Student: The target is the competence protein ComFB from Arcobacteraceae, possibly just one domain of it: MNVIEQLEKLLKTEVLIQVNEEIKVIEKFLLKQKDSEDLKVELDYMLDVKKYYEQVLLHIDKKILSEEDAVKILQDLEDMRDDEDDI

The starting nanobody, numbered sequentially along its chain, is: EVKLVESGGGLVQPGGSLRLSCAASGSYVIFFRMGWYRQTPGKQRDLVADISISGRTNYGDSVKGRFTISRDNTKNTVYLQMNSLKPEDTAVYYCYGRDLRSNTYWGQGTQVTVSS

Here is the predicted structure of the unmutated complex.
């Protein structure tokens, strides 16, 4: 599987699923704490993250994304995962 | 290498208008946030306006209501429409972009001069 196909699969089957689930959780908390500025800021951030990866998928579909670009994005995703795990 | 290229600066009379543009060139990048700072001699760079990839905007207090920021996500291009310009708006305007990893990229700056 080439790197562009790996990136597309990762975004569709893991990254966007996780982002959408986190958005749902934040939205549920906002129903109970409608004045929380921290939750609003977090929601706005997650919506931007979602839009970012949707644009990456769009560029894959339009054949704009090169294999070199896909490698960089994959590395960024792996680096963020490592930071999150604190290992 | 990613480079941001500004255009649209210049000399204008008070009350006039200018439109700044800034486009990414070079390597592929999608900016999480794009916008403009400005700097006058002897002062720090101040936020003029920025806009997120989802379209949420922030404006500096001194430009709110007079300036309008917009972006084209497919071109990684940001625009600043500047209306009702004042001598106090005279500055070098720097485009910036921030990627997902919080790396910040700056343009070279474009001079805006508001003077009779």
């Amino acid at each position: 599987m080439n790197v562009i196909e790996q990136l597309e699969k990762l975004l569709k089957t893991e990254v966007l699923i996780q982002v959408n689930e986190e958005i749902k959780v934040i939205e549920k908390f906002l129903l109970k704490q409608k004045d929380s500025e921290d939750l609003k800021v977090e929601l706005d951030y997650m919506l931007d993250v979602k839009k970012y990866y949707e644009q990456v998928l769009l560029h894959i579909d339009k054949k704009i994304l090169s294999e070199e670009d896909a490698v960089k994005i994959l590395q960024d995703l792996e680096d963020m995962r490592d930071d999150e795990d604190d290992i | 290498e990613v480079k941001l290229v500004e255009s649209g600066g210049g000399l204008v009379q008070p009350g006039g208008s200018l439109r700044l543009s800034c486009a990414a060139s070079g390597s592929y990048v999608i900016f999480f946030r794009m916008g403009w700072y400005r700097q006058t001699p002897g002062k720090q760079r101040d936020l003029v306006a920025d806009i997120s990839i989802s379209g949420r905007t922030n404006y500096g207090d001194s430009v709110k209501g007079r300036f309008t920021i917009s972006r084209d996500n497919t071109k990684n291009t940001v625009y600043l429409q500047m209306n009702s310009l004042k001598p106090e708006d005279t500055a070098v305007y720097y485009c910036y972009g921030r990627d997902l990893r919080s790396n910040t990229y700056w343009g070279q700056g474009t001079q805006v001069t508001v003077s009779s």

Tutor: All the structures and binding effects we discuss come from computation rather than measurement.

Student: What happens in the first step, with S to K at position 52, S to N at 54 and L to Y at 100?

Tutor: The design ranks far lower. In the parent sequence, both CDR2 serines hydrogen bond to the target's D48, while L100 in CDR3 rests against the target's Y52 and M80. The variant has no reliable predicted placement, so we cannot tell which mutation is responsible. None is kept.

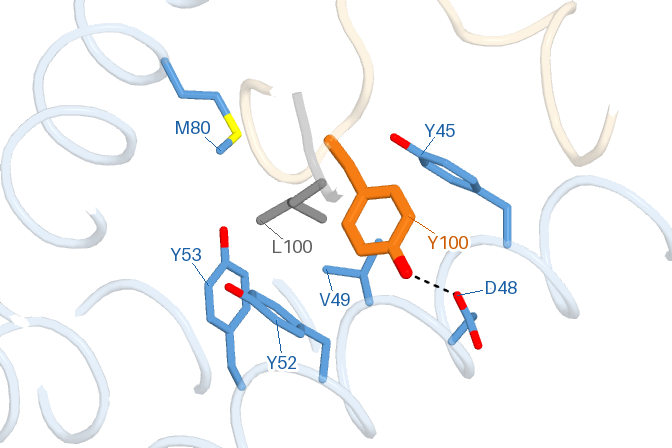
L to Y at position 100 is shown near target Y45, D48, Y52 and M80, with the old side chain gray, the new one orange and the target's residues blue. Here and below, any dashes link polar atoms that lie close in one sampled model; the text counts only contacts that most of the models share.

Student: What about L to I at position 100, alone?

Tutor: That ranks far higher and becomes the parent sequence. Leucine touches the target's Y52 and M80, whereas isoleucine touches its Y52 and Y53. The two are equally large and both hydrophobic, but isoleucine branches closer to the backbone. That shape may suit this aromatic patch, though the contacts alone do not explain so large a gain.

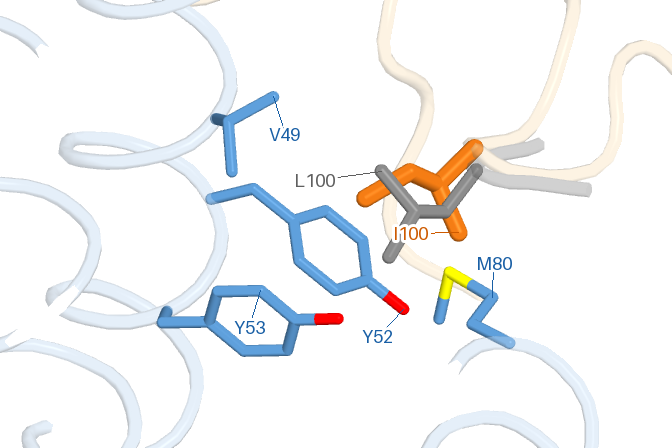
L to I at position 100 is shown with target V49, Y52, Y53 and M80.

Student: And I to V at position 30, F to L at 32 and I to T at 53?

Tutor: Together they rank far worse and are dropped. In CDR1, V30 keeps the target's Y52 and Q55 but loses V56 and H59, and L32 gives up target Y45 and V49. In CDR2, T53 hydrogen bonds to the backbone of target D48. The binder's Y28 and N73 gain contacts, while its R101 stops packing against target D76. All three side chains shrink, so lost packing is a plausible cause, but no single mutation can be blamed.

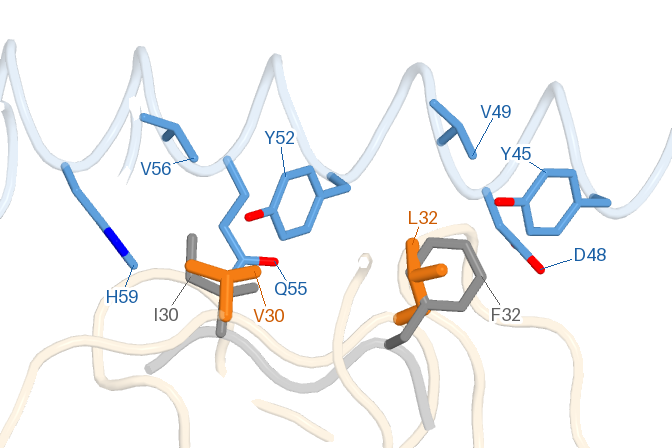
F to L at position 32 and I to V at 30 are shown with target Y45, D48, V49, Y52, Q55, V56 and H59.

Student: How does F to W at position 32 fare?

Tutor: It is less likely to bind, by the model, so phenylalanine stays. F32 lies against the target's Y45, D48, V49 and Y52. Tryptophan holds the first three but loses Y52, perhaps because its larger ring system cannot settle as well against this helix.

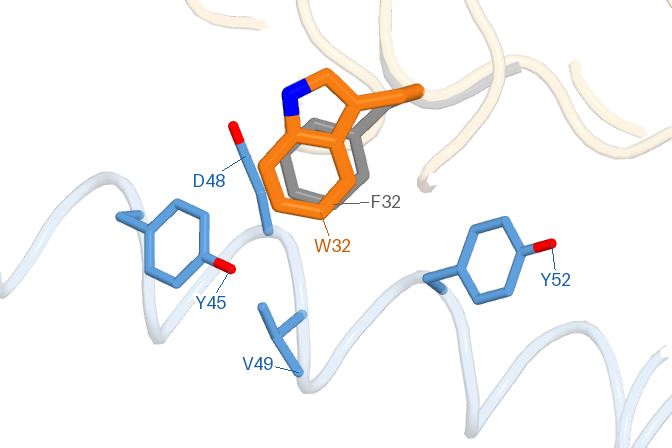
F to W at position 32 is shown with target Y45, D48, V49 and Y52.

Student: Suppose the step is just F to L at position 32.

Tutor: This ranks better, and L32 joins the parent sequence. Leucine touches only the target's D48 and Y52, giving up Y45 and V49. Elsewhere, the binder's R101 gains packing against target M80, and its S54 loses a backbone hydrogen bond to D48. A smaller hydrophobic side chain may let the loops settle more comfortably. The result also suggests that the earlier triple suffers from its other mutations, or from the combination.

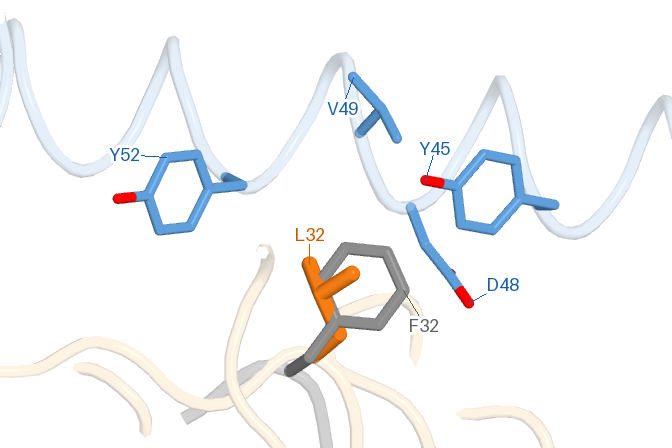
F to L at position 32 is shown with target Y45, D48, V49 and Y52.

Student: What does I to V at position 53 do?

Tutor: The variant ranks lower and is set aside. The binder's I53 spans the target's D48, K51 and Y52. Valine, one carbon shorter, no longer reaches Y52. The binder's S54 regains its backbone hydrogen bond to D48, but that apparently does not make up for the lost hydrophobic contact.

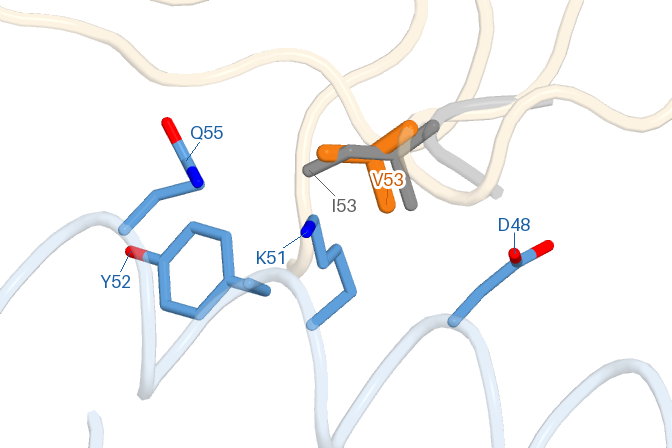
I to V at position 53 is shown with target D48, K51, Y52 and Q55.

Student: And R to T at position 56?

Tutor: It ranks about the same, so the parent sequence keeps arginine. R56 in CDR2 forms salt bridges with the target's D44 and D48, packs against D44 and hydrogen bonds to its backbone. Threonine makes no lasting contact at all. Salt bridges exposed to water often contribute little overall, which may be why these seem dispensable.

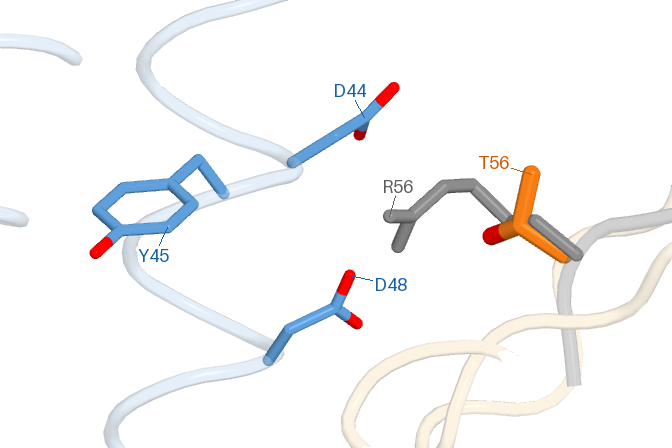
R to T at position 56 is shown with target D44, Y45 and D48.

Student: Where does L to S at position 32 land?

Tutor: It ranks worse, and leucine stays. L32 leans on the target's D48 and Y52, while the small, polar serine only grazes D48. The binder's R101 also loses a salt bridge to target D79. With leucine ahead of both serine and the aromatics, this position seems to prefer a medium-sized hydrophobic group.

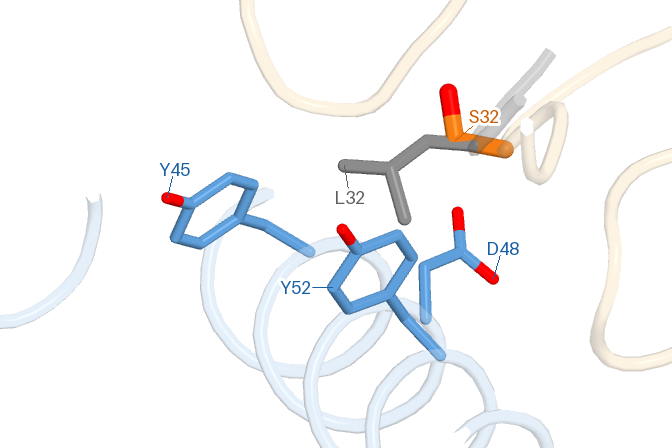
L to S at position 32 is shown with target Y45, D48 and Y52.

Student: What comes of I to Y at position 30?

Tutor: By the model, it is less likely to bind, and it is not kept. I30 nestles among the target's Y52, Q55, V56 and H59. Tyrosine loses Q55 but adds a hydrogen bond to H59, and the binder's Y28 gains a backbone hydrogen bond to target D69. I infer that isoleucine's compact fit matters more than those polar additions.

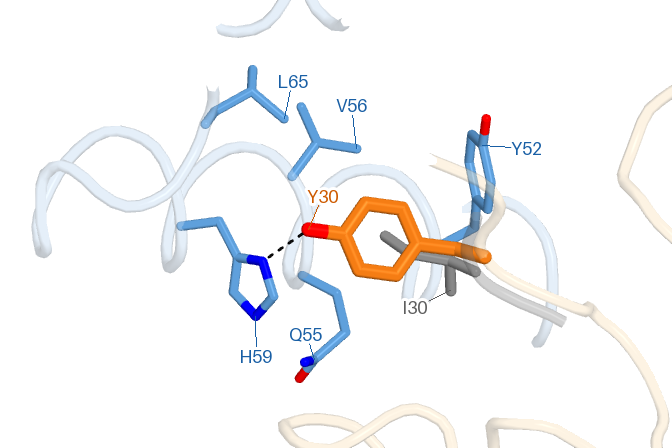
I to Y at position 30 is shown with target Y52, Q55, V56, H59 and L65.

Student: How about I to K at position 53, I to P at 100 and R to K at 101?

Tutor: That step ranks far lower and is discarded. The nanobody adopts a different pose. Its K53 leaves the target's D48, K51 and Y52 and merely brushes D79, M80 and D82. P100 meets target V49 and Y53 instead of Y52 and M80, where I100 sits in the current parent sequence. R101 pairs with target D76, D79 and D83, but K101 pairs with D48. With the whole interface rearranged, the individual effects cannot be separated.

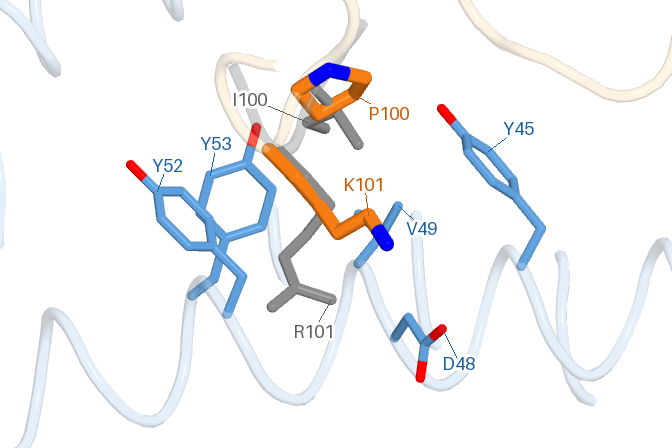
R to K at position 101 and I to P at 100 are shown with target Y45, D48, V49, Y52 and Y53, with the old binder laid onto the new pose.

Student: What about S to W at position 27, R to S at 56 and I to D at 100?

Tutor: These rank far worse, so the parent sequence stands. No trustworthy pose emerges. Beforehand, S27 in CDR1 only skims the target's K72, R56 pairs with its D44 and D48, and I100 covers its Y52 and M80. Aspartate at 100 would bring negative charge to a hydrophobic patch flanked by acidic residues. That makes it a reasonable suspect, though this step does not isolate it.

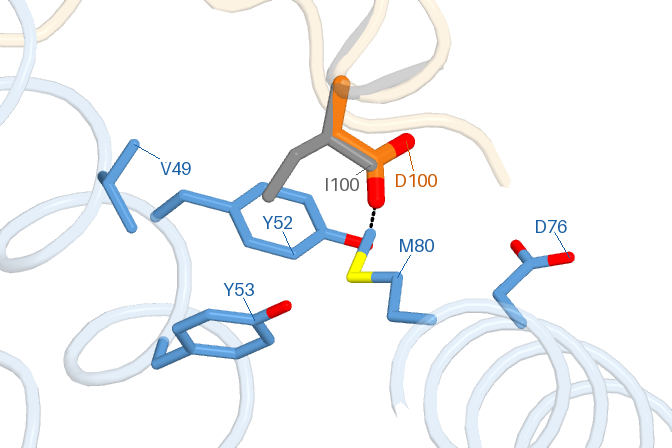
I to D at position 100 is shown with target V49, Y52, Y53, D76 and M80.

Student: And I to F at position 100?

Tutor: It is far less likely to bind, by the model, and isoleucine remains. Phenylalanine keeps the target's Y52 and M80 and adds V49 and Y53. The binder's S54 recovers its backbone hydrogen bond to D48, but its R101 loses packing against M80. The contacts do not readily explain such a drop. A broad, rigid ring may sit awkwardly here even while touching more of the target.

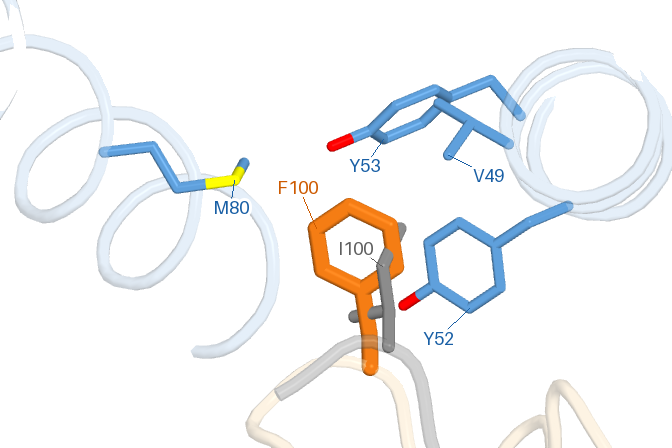
I to F at position 100 is shown with target V49, Y52, Y53 and M80.

Student: What happens with S to T at position 54, G to D at 55 and I to R at 100?

Tutor: The combination ranks higher, and all three enter the parent sequence. T54 keeps serine's hydrogen bond to target D48 and adds packing against D48 and K51. D55, like the glycine before it, has no stable contact. R100 retains target Y52 and M80, adds V49, and hydrogen bonds to Y45, Y53 and the backbone of I87. Arginine's flexible chain can cover a hydrophobic surface while its tip finds polar partners. That may help, but the credit belongs to the set.

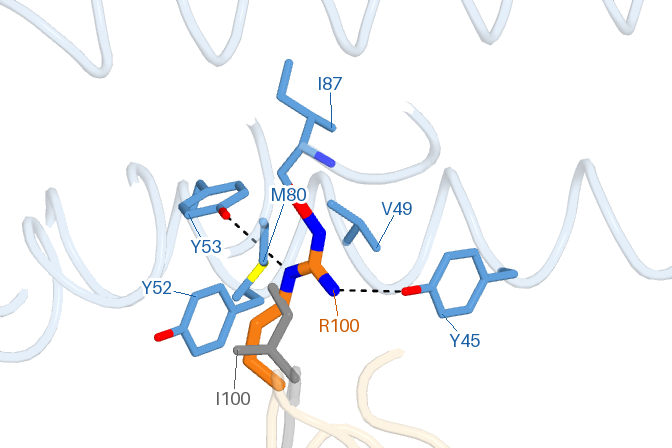
I to R at position 100 is shown with target Y45, V49, Y52, Y53, M80 and I87.

Student: How does I to E at position 53 do?

Tutor: It ranks worse and is left out. Glutamate still lies against the target's D48 and K51, and the binder gains backbone hydrogen bonds to D48 from positions 53 and 54. But, like valine, it loses target Y52. Its negative charge next to D48 may be an added cost.

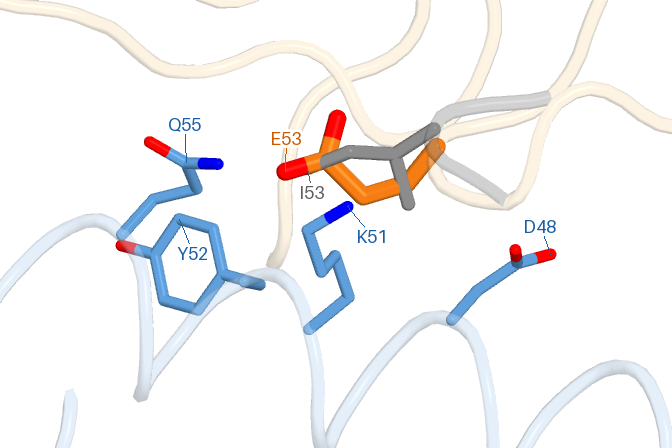
I to E at position 53 is shown with target D48, K51, Y52 and Q55.

Student: And I to T at position 53, by itself?

Tutor: Threonine ranks lower, so I53 stays. It hydrogen bonds to the target's D48 and keeps K51, but loses Y52. The binder's Y28, T54 and N73 gain contacts, while its R56 loses the salt bridge to D48. Each single mutation here gives up target Y52 and falls behind, which suggests that isoleucine's hydrophobic reach outweighs extra hydrogen bonds.

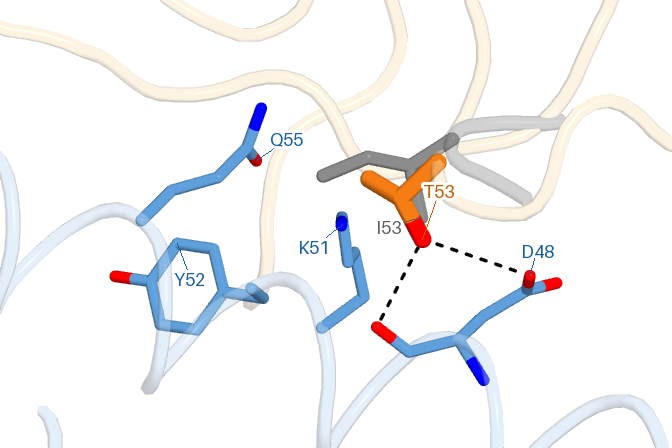
I to T at position 53 is shown with target D48, K51, Y52 and Q55.

Student: What about I to Y at position 30, L to W at 32 and R to N at 56?

Tutor: The design ranks far worse and is not carried forward. In the parent sequence, I30 and L32 both touch the target's Y52, and R56 pairs with its D44 and D48. The variant cannot be placed with confidence. Y30 and W32 each rank lower alone in earlier backgrounds, so crowding in CDR1 is plausible, though N56 may contribute too.

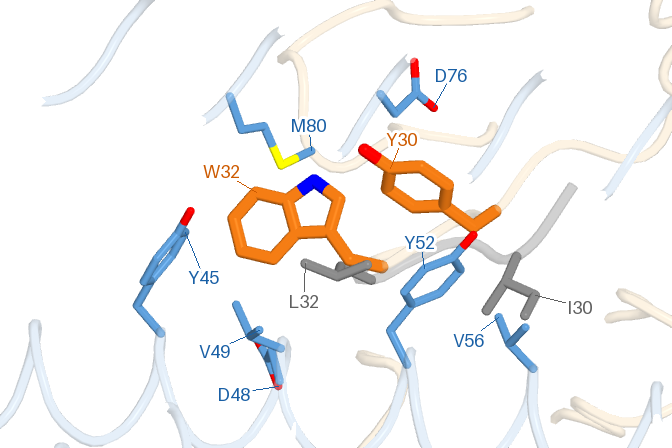
I to Y at position 30 and L to W at 32 are shown with target Y45, D48, V49, Y52, V56, D76 and M80.

Student: What does S to Y at position 52 do?

Tutor: Its rank is essentially unchanged, and serine is retained. The binder's S52 hydrogen bonds to the target's D48, whereas tyrosine packs against that residue. One kind of contact may simply compensate for the other.

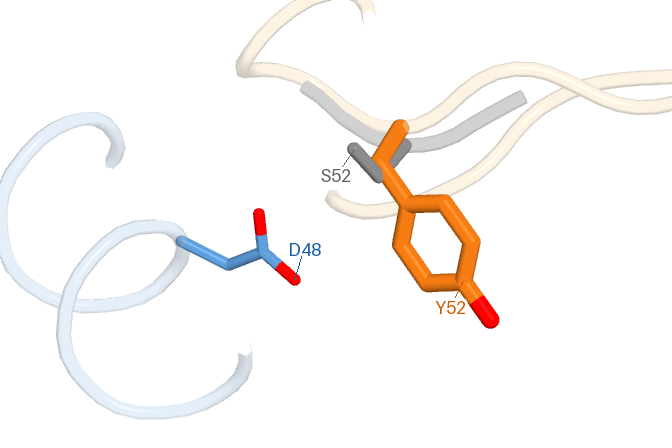
S to Y at position 52 is shown with target D48.

Student: Which design comes out best overall?

Tutor: The one with F to L at position 32, S to T at 54, G to D at 55 and L to R at 100, by way of isoleucine. It ranks far higher than the start, and its interface is predicted with confidence. Its sequence is: EVKLVESGGGLVQPGGSLRLSCAASGSYVIFLRMGWYRQTPGKQRDLVADISITDRTNYGDSVKGRFTISRDNTKNTVYLQMNSLKPEDTAVYYCYGRDRRSNTYWGQGTQVTVSS

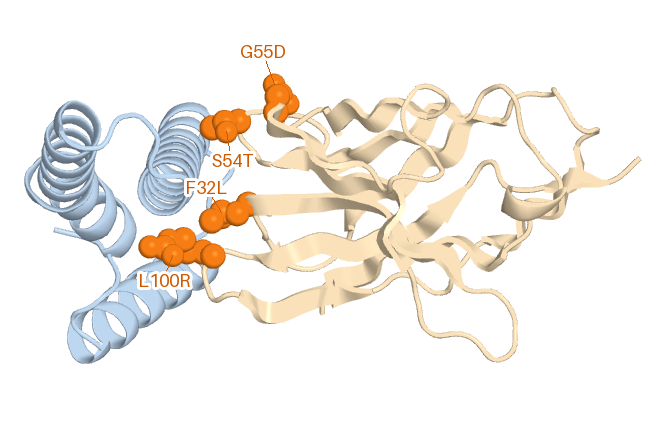
The whole final complex is shown with the target pale blue, the binder pale orange and the side chains that differ from the start as orange spheres.

Student: So what does this target want from a binder?

Tutor: The predictions favor aliphatic side chains around the target's Y52: isoleucine at binder positions 30 and 53, and leucine at 32. At binder position 100, they favor isoleucine over leucine or phenylalanine, and arginine does better still when accompanied by T54 and D55.

Around that core, the binder's S52 and T54 hydrogen bond to target D48, its Y28 meets H59, L65 and D69, and its R101 pairs with the acidic D76 and D79. Neither Y28 nor R101 is tested alone. Binder positions 52 and 56 look more tolerant, accepting tyrosine and threonine respectively.

The predictions argue against aromatic rings at binder positions 30, 32 and 100, serine at 32, and shorter or polar side chains at 53. Above all, they favor a snug hydrophobic fit around the target's Y52 over extra hydrogen bonds gained at its expense.